# A nanobody on the helices and loops of a PrlF antitoxin

The surface covered by this nanobody combined a nonpolar helical patch, a neighboring pair of tyrosines and a charged C-terminal loop. It belonged to the DNA-binding regulator and antitoxin of a YhaV-PrlF toxin-antitoxin module from Streptomycetaceae. All structures were predicted, and every judgment of binding was computed from them rather than measured.

Target sequence: MDGLPASVDHDILAHRSIAAIATIRETLGCTVHQAVDAYARRYEELRRDRPGDFRQELRGDRPKDFRPSPEE

Starting nanobody, numbered sequentially: QLQLVETGGGLVKPGGSLRLSCVVSGFTFSDYYMAWVRQAPGKELEWVSDIRPSSGSTYYADSVKGRFTISTDNAKNTLYLQMSSLKPEDTAVYYCARARDPGSRIYLYWGQGTQVTVSS

Computed backbone of the complex, before any changes:
């Protein structure tokens, strides 16, 4: 997607959907649904072109995918 | 075809309670994670809570733990968020979302949102 930060692809590959959508929405100044649509399109592109770069999907009860990344 | 519709938002005084509902249609409400995500004015989207209906496992952001309860009625394909002890900082548009695949937390299906306003 045009002009999006590299962190969007990083979040998509790490299964952090809410973080990716939030960044898209803020960057493009669009609606939540436009951001979700952009996320979905980029997700499918990455799944097709870089399937090996996706991190292993977390199936546990912990909500890792949806916490902000506080570390520095 | 898949639709999520949030209802139950409104104006409430601090300390009050509301229950949000999200009705899912066009798809069977099975082993898909469901979430509530909110956006306060001028703030980023914030995940609030999610649930796996098959196991009943629930998860909450620290900011709402102890005050909000997520639940489902699988027979009615309905997700709920019971909000209690509401604070002005809970003011936001609340969206429900459903995961793309069973066992996944990749939220691709979102409702239009319902406004919650907590104000004196």
């Amino acid at each position: 997607m045009d002009g999006l930060p590299a962190s969007v692809d990083h979040d998509i590959l790490a299964h952090r959907s809410i973080a990716a959508i939030a960044t898209i929405r803020e960057t493009l100044g669009c609606t939540v649904h436009q951001a979700v649509d952009a996320y979905a399109r980029r997700y499918e592109e990455l799944r097709r072109d870089r399937p090996g770069d996706f991190r292993q999907e977390l199936r546990g009860d912990r909500p890792k995918d949806f916490r902000p990344s506080p570390e520095e | 075809q898949l639709q999520l519709v949030e209802t139950g938002g409104g104006l409430v005084k601090p300390g009050g309670s509301l229950r949000l509902s999200c009705v899912v249609s066009g798809f069977t409400f099975s082993d898909y994670y469901m979430a509530w995500v909110r956006q306060a004015p001028g703030k980023e989207l914030e995940w609030v809570s999610d649930i796996r209906p098959s196991s009943g496992s629930t998860y909450y952001a620290d900011s709402v733990k102890g005050r909000f309860t997520i639940s489902t009625d699988n027979a009615k394909n309905t997700l709920y968020l019971q909000m209690s002890s509401l604070k002005p900082e809970d003011t936001a548009v609340y969206y429900c979302a459903r995961a793309r695949d069973p066992g996944s937390r990749i939220y691709l299906y979102w409702g239009q949102g319902t406004q919650v306003t907590v104000s004196s």

The nanobody's framework residues Val37, Leu45, Trp47, Tyr95 and Trp110 covered the nonpolar patch of target Ile18, Ile21, Ala22, Val32 and Val36. Its second binding loop, CDR2, met the C-terminal loop, while the third, CDR3, reached target Ser17, Tyr39 and Tyr43. Each mutant was made from and compared with the best design so far, called the reference.

## CDR2 and CDR3 against the C-terminal loop

Histidine in place of Tyr59, glycine in place of Tyr107 and tryptophan in place of Leu108 ranked far lower than the starting design. Tyr59 had hydrogen-bonded to target Asp61, Tyr107 had covered target Ile18, and Leu108 had rested on target Tyr39 and Ala40. The mutant could not be placed reliably, leaving the cause unresolved.

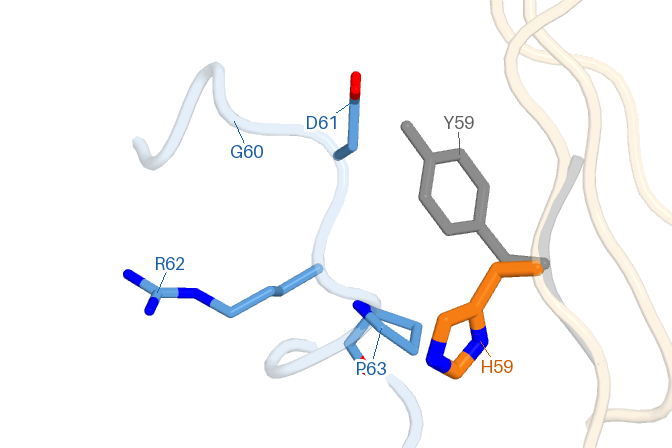
Histidine in place of Tyr59, overlaid on the earlier pose near target Asp61 and Arg62, with the old side chain gray, the new one orange and the target blue. Dashes in these pictures mark polar contacts in a single prediction; the text goes by what most predictions agree on, which may be fewer bonds.

Proline in place of Ala99, with phenylalanine in place of both Arg105 and Ile106, was predicted to boost binding greatly and became the reference. Phe105 traded arginine's hydrogen bonds to the target loop's backbone for packing against target Leu58, Arg59 and Gly60. Phe106 kept the tyrosine pair and added target Ala40, while Pro99 made no lasting contact. The pose shifted, and binder Asp50 formed a salt bridge with target Arg62. Removing a positive charge beside an arginine-rich loop may have helped, although no substitution was tested alone.

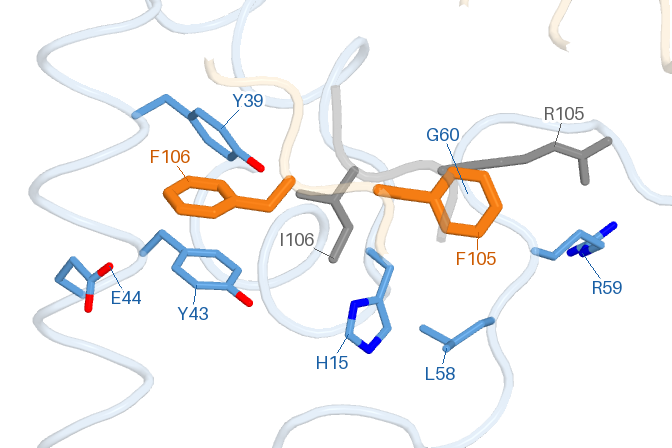
Phenylalanine in place of Arg105 and Ile106, with target Tyr39, Tyr43, Leu58 and Arg59.

Tyrosine in place of Phe105, isoleucine in place of Phe106 and alanine in place of Leu108 were computed to be unfavorable. Tyr105 preserved the loop packing and added a hydrogen bond to target Arg62, but neither Ile106 nor Ala108 reached target Ala40. Thinner coverage of that helix may have outweighed the new bond.

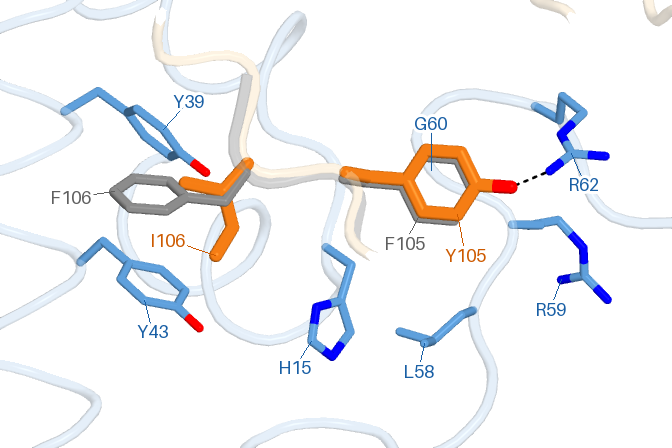
Tyrosine in place of Phe105 and isoleucine in place of Phe106, near target Tyr39, Tyr43 and Arg62.

With valine in place of Phe105 and tyrosine in place of Phe106, the design ranked much lower. Short, branched Val105 touched target Arg62 but gave up the stretch from Leu58 to Gly60. Tyr106 left target Tyr39 and Ala40 for His15 and Phe54. In the altered pose, binder Trp47 also lost target Asp61 and Arg62, so the cost may have extended into the framework.

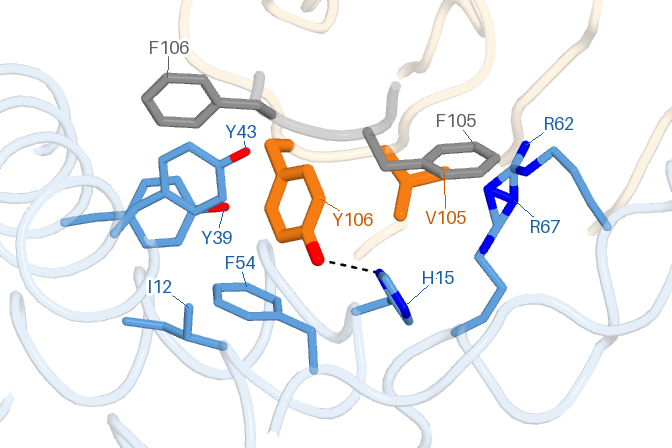
Valine in place of Phe105 and tyrosine in place of Phe106, near target His15, Phe54 and Arg62.

## The aromatic cluster around target His15

Phenylalanine in place of Ser57 and histidine in place of Phe106 were predicted to stabilize the complex, and both passed into the new reference. His106 settled among target Ile12, His15, Tyr43 and Phe54 and hydrogen-bonded to target His15 and Tyr39. A compact ring able to donate and accept hydrogen bonds plausibly suited this partly polar cluster. Binder Tyr107 also regained a backbone hydrogen bond to target Ser17. Phe57 had no consistent target partner, though an indirect contribution remained possible.

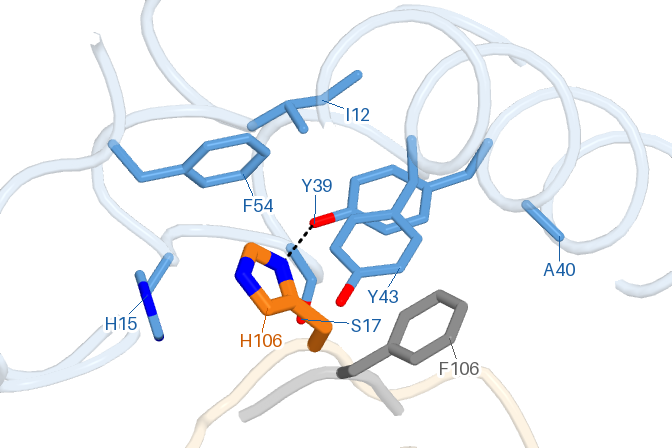
Histidine in place of Phe106, among target Ile12, His15, Tyr39, Tyr43 and Phe54.

Aspartate in place of Arg100 and tryptophan in place of His106 were predicted to diminish binding sharply. Arg100, despite lying near the like charge of target Arg47, had formed a salt bridge with target Glu44; Asp100 offered only a hydrogen bond to target Tyr43. Bulkier Trp106 bonded to the backbone of target Ile12 instead of to His15 and Tyr39. Either exchange could have been costly.

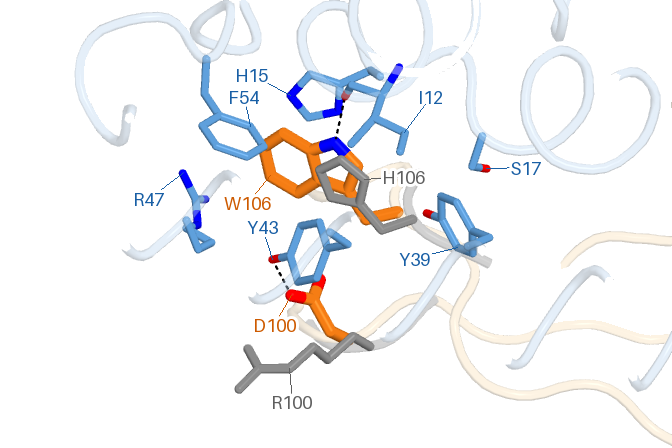
Aspartate in place of Arg100 and tryptophan in place of His106, near target Ile12, Tyr43 and Arg47.

## CDR3 along target Ser17 and Ile18

Leucine in place of Phe105 and glycine in place of Tyr107 ranked far below the reference. Both original residues had held target Ser17 through their backbones while packing on the target's loop and Ile18, respectively. No dependable pose emerged, so lost packing and added flexibility were only possible explanations.

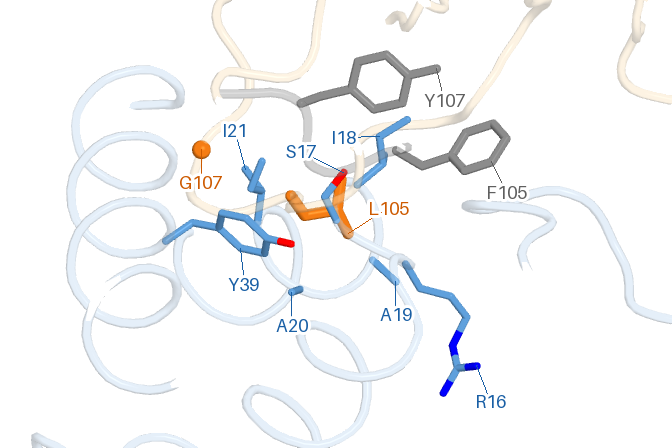
Leucine in place of Phe105 and glycine in place of Tyr107, overlaid on the earlier pose near target Ser17 and Ile18.

Isoleucine in place of His106, paired with phenylalanine in place of Tyr107, was computed to be highly unfavorable. Ile106 stayed against the aromatic cluster, but its side chain could form no hydrogen bonds. Phe107, although it lacked only a hydroxyl, left target Ser17 and Ile18 for Phe66. Neighboring anchors thus appeared to have loosened together.

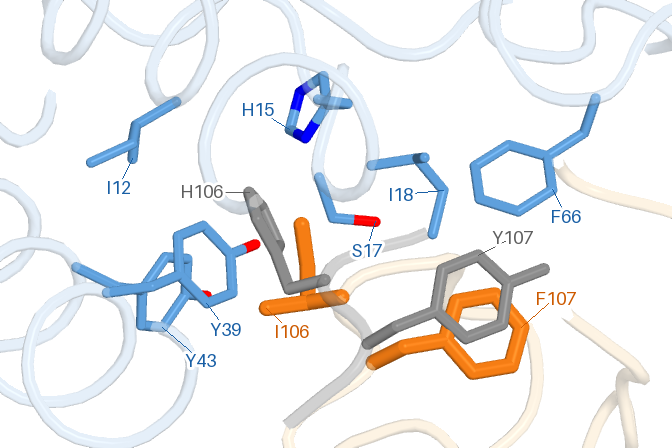
Isoleucine in place of His106 and phenylalanine in place of Tyr107, with target His15, Ser17, Ile18 and Phe66.

Glycine in place of both Arg100 and Tyr107, with isoleucine in place of Leu108, was predicted to destabilize the complex severely. The original residues had engaged target Glu44, Ile18 and the tyrosine pair, but the mutant's placement was too uncertain to interpret. Every mutant carrying Gly107 shared this uncertainty, suggesting that the tyrosine helped organize CDR3.

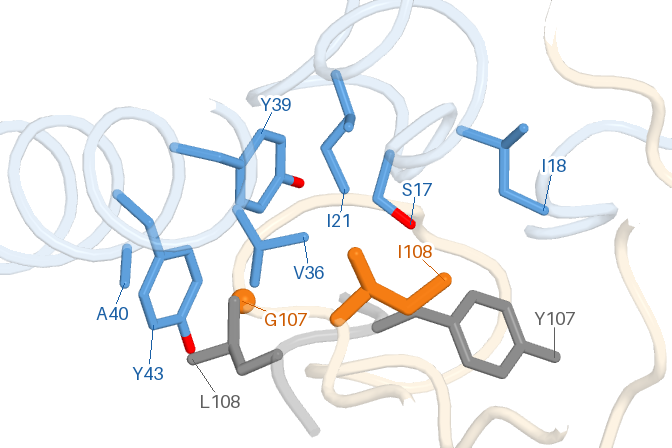
Glycine in place of Tyr107 and isoleucine in place of Leu108, overlaid on the earlier pose near target Ile18, Tyr39 and Ala40.

## The CDR3 tip and the rim of the interface

A mutant with glycine in place of Pro53, tyrosine in place of Phe105 and isoleucine in place of His106 ranked lower. Position 53 made no persistent contact in either form. Tyr105 again hydrogen-bonded to target Arg62, while Ile106 retained only packing on the tyrosine pair. The added bond apparently did not compensate for losing those of histidine.

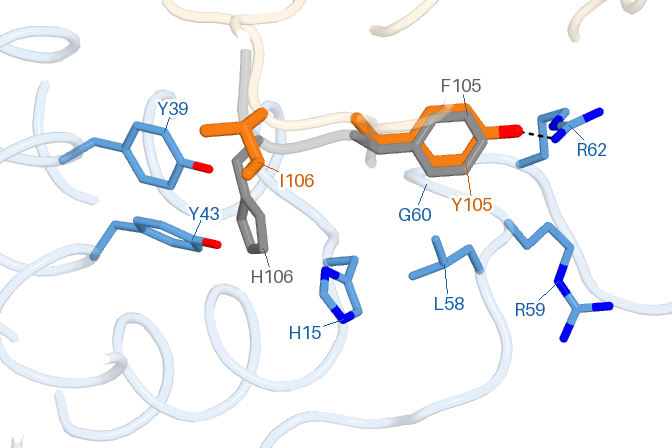
Tyrosine in place of Phe105 and isoleucine in place of His106, near target His15, Tyr39 and Arg62.

Glutamate in place of Tyr59 and serine in place of His106 were computed to be strongly unfavorable. Glu59 gained a salt bridge with target Arg62 but surrendered the ring's contacts with target Phe66 and Pro68. Ser106 still bonded to target His15, yet packed only on target Tyr43. Polar pairing seemed a poor replacement for the surface that the rings had covered.

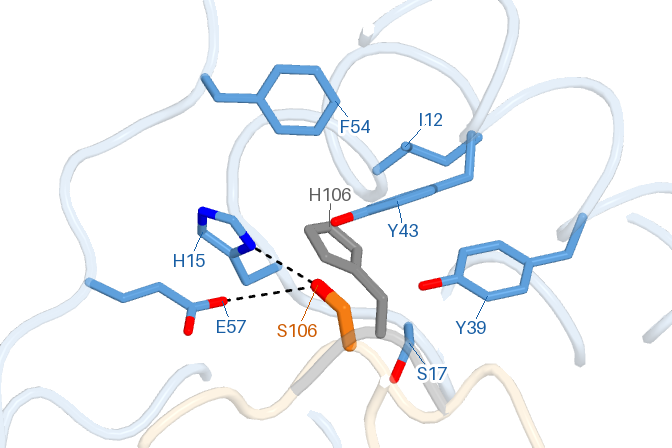
Serine in place of His106, with target His15, Tyr39, Tyr43 and Phe54.

Putting glycine in place of Phe105 and phenylalanine in place of His106 was predicted to diminish binding greatly. Gly105 kept the backbone bond to target Ser17 but had no side chain to lay on the loop. Phe106 returned to target Tyr39, Ala40 and Tyr43 without hydrogen bonds. The nanobody moved, and its Trp47 and Tyr59 lost target Arg62, suggesting a broader release of the loop.

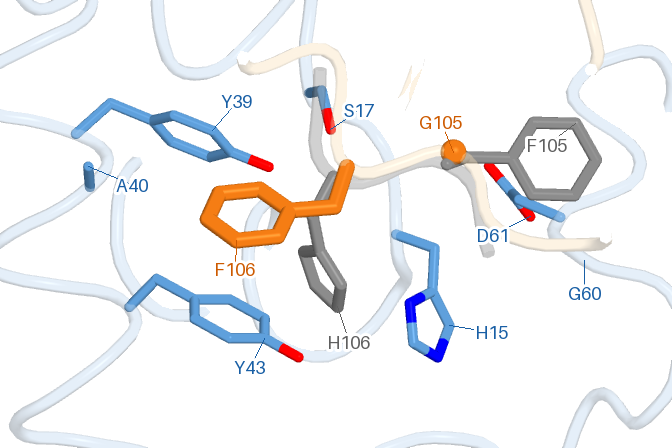
Glycine in place of Phe105 and phenylalanine in place of His106, near target Ser17, Tyr39 and Gly60.

Serine in place of Thr58 and asparagine in place of Ser104 ranked about level with the reference, which was retained. Position 58 only grazed the target's tail before and after, and Asn104 brushed target His15 and Tyr43 where serine had no regular partner. Such mild exchanges at the rim probably had little to gain or lose.

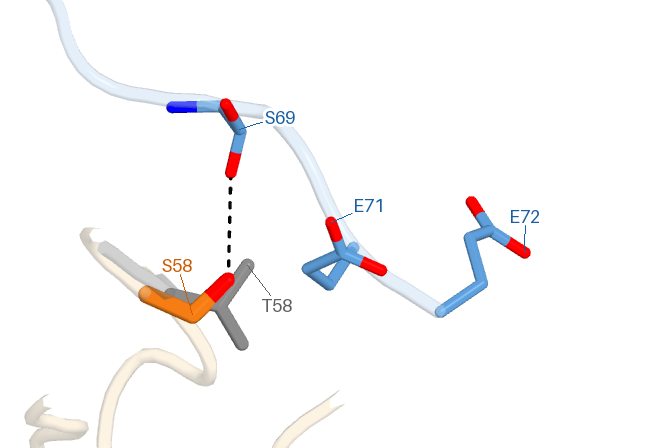
Serine in place of Thr58, beside target Ser69, Glu71 and Glu72.

Glutamine in place of Phe105 and isoleucine in place of His106 ranked far lower. In a shifted pose, Gln105 met target Pro63 instead of Leu58 through Gly60, and Ile106 again lacked histidine's hydrogen bonds. The earlier mutant of this reference with Tyr105 and Ile106 had fallen less, which argued for a ring at 105, although it also carried Gly53.

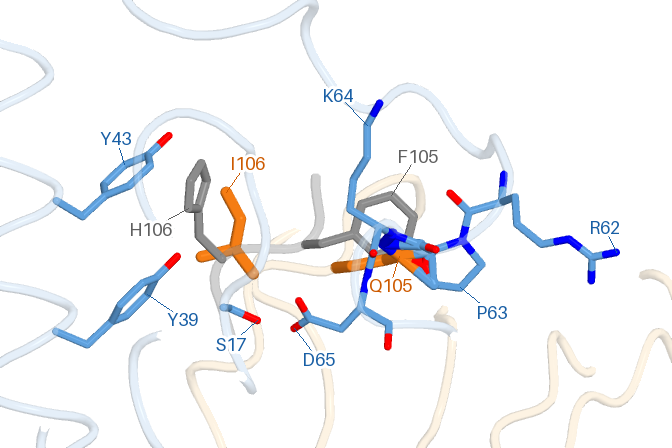
Glutamine in place of Phe105 and isoleucine in place of His106, near target Tyr39, Tyr43 and Pro63.

Histidine in place of Tyr33 and arginine in place of Tyr59 were predicted to destabilize the complex. His33 lost a marginal contact with target Arg62. The new arginine bonded to the backbone of target Arg59 but abandoned target Arg62, Phe66 and Pro68. Binder Asp50 also lost its salt bridge to target Arg62, perhaps because the added positive charge disturbed that pair.

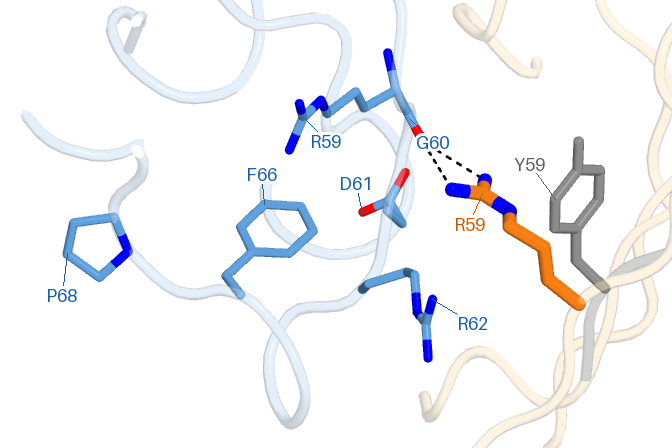
Arginine in place of binder Tyr59, with target Arg59, Arg62, Phe66 and Pro68.

Tyrosine in place of Gly103, asparagine in place of Phe105 and leucine in place of His106 were computed to be very unfavorable. Position 103 remained peripheral. Asn105 bonded to the backbone of target His15 but left target Leu58 through Gly60, while Leu106 packed only on the tyrosine pair. Losing the rings at 105 and 106 was the likeliest explanation.

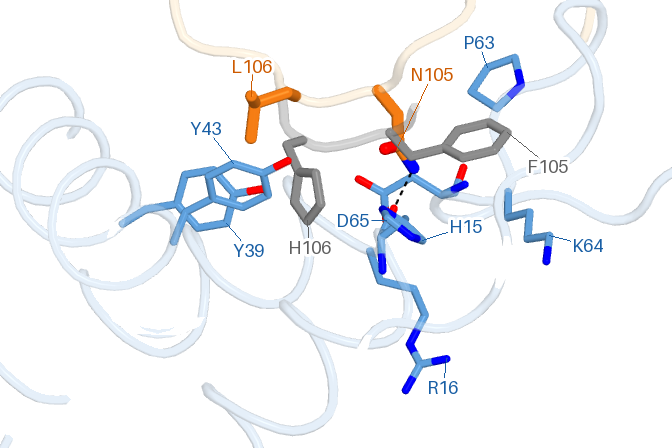
Asparagine in place of Phe105 and leucine in place of His106, near target His15, Tyr39, Tyr43 and Pro63.

## The interface as a whole

The best design carried phenylalanine in place of Ser57, proline in place of Ala99, phenylalanine in place of Arg105 and histidine in place of Ile106. It ranked far higher than the start, and its interface was predicted with confidence.

Final sequence: QLQLVETGGGLVKPGGSLRLSCVVSGFTFSDYYMAWVRQAPGKELEWVSDIRPSSGFTYYADSVKGRFTISTDNAKNTLYLQMSSLKPEDTAVYYCARPRDPGSFHYLYWGQGTQVTVSS

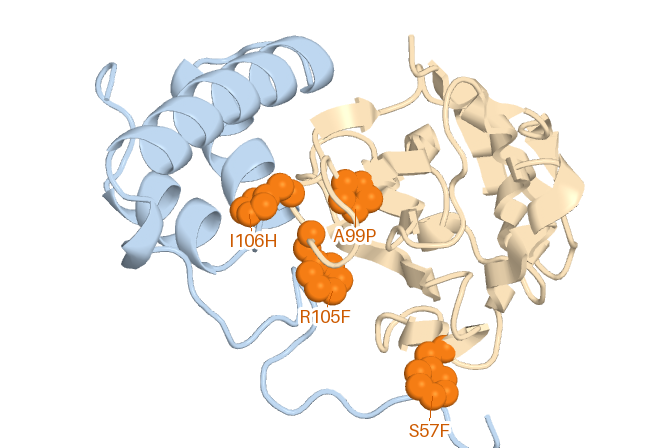
The final complex, with the target pale blue, the binder pale orange and side chains that differ from the start as orange spheres.

The predictions favored a run of rings in CDR3: phenylalanine at 105 against the target's loop, histidine at 106 packing and hydrogen-bonding in the aromatic cluster, and tyrosine at 107 over target Ser17 and Ile18. Around them, the best design kept its nonpolar framework face, Leu108 on the tyrosine pair, Tyr59 on the loop, and salt bridges from Asp50 to target Arg62 and from Arg100 to target Glu44.

The predictions disfavored mutants with nonaromatic residues at 105, aliphatic, very small or oversized residues at 106, glycine at 107, or a charge at 59. Because substitutions always came in groups, these preferences remained inferences. Repeatedly, however, a new polar contact failed to raise the rank when established packing was lost alongside it.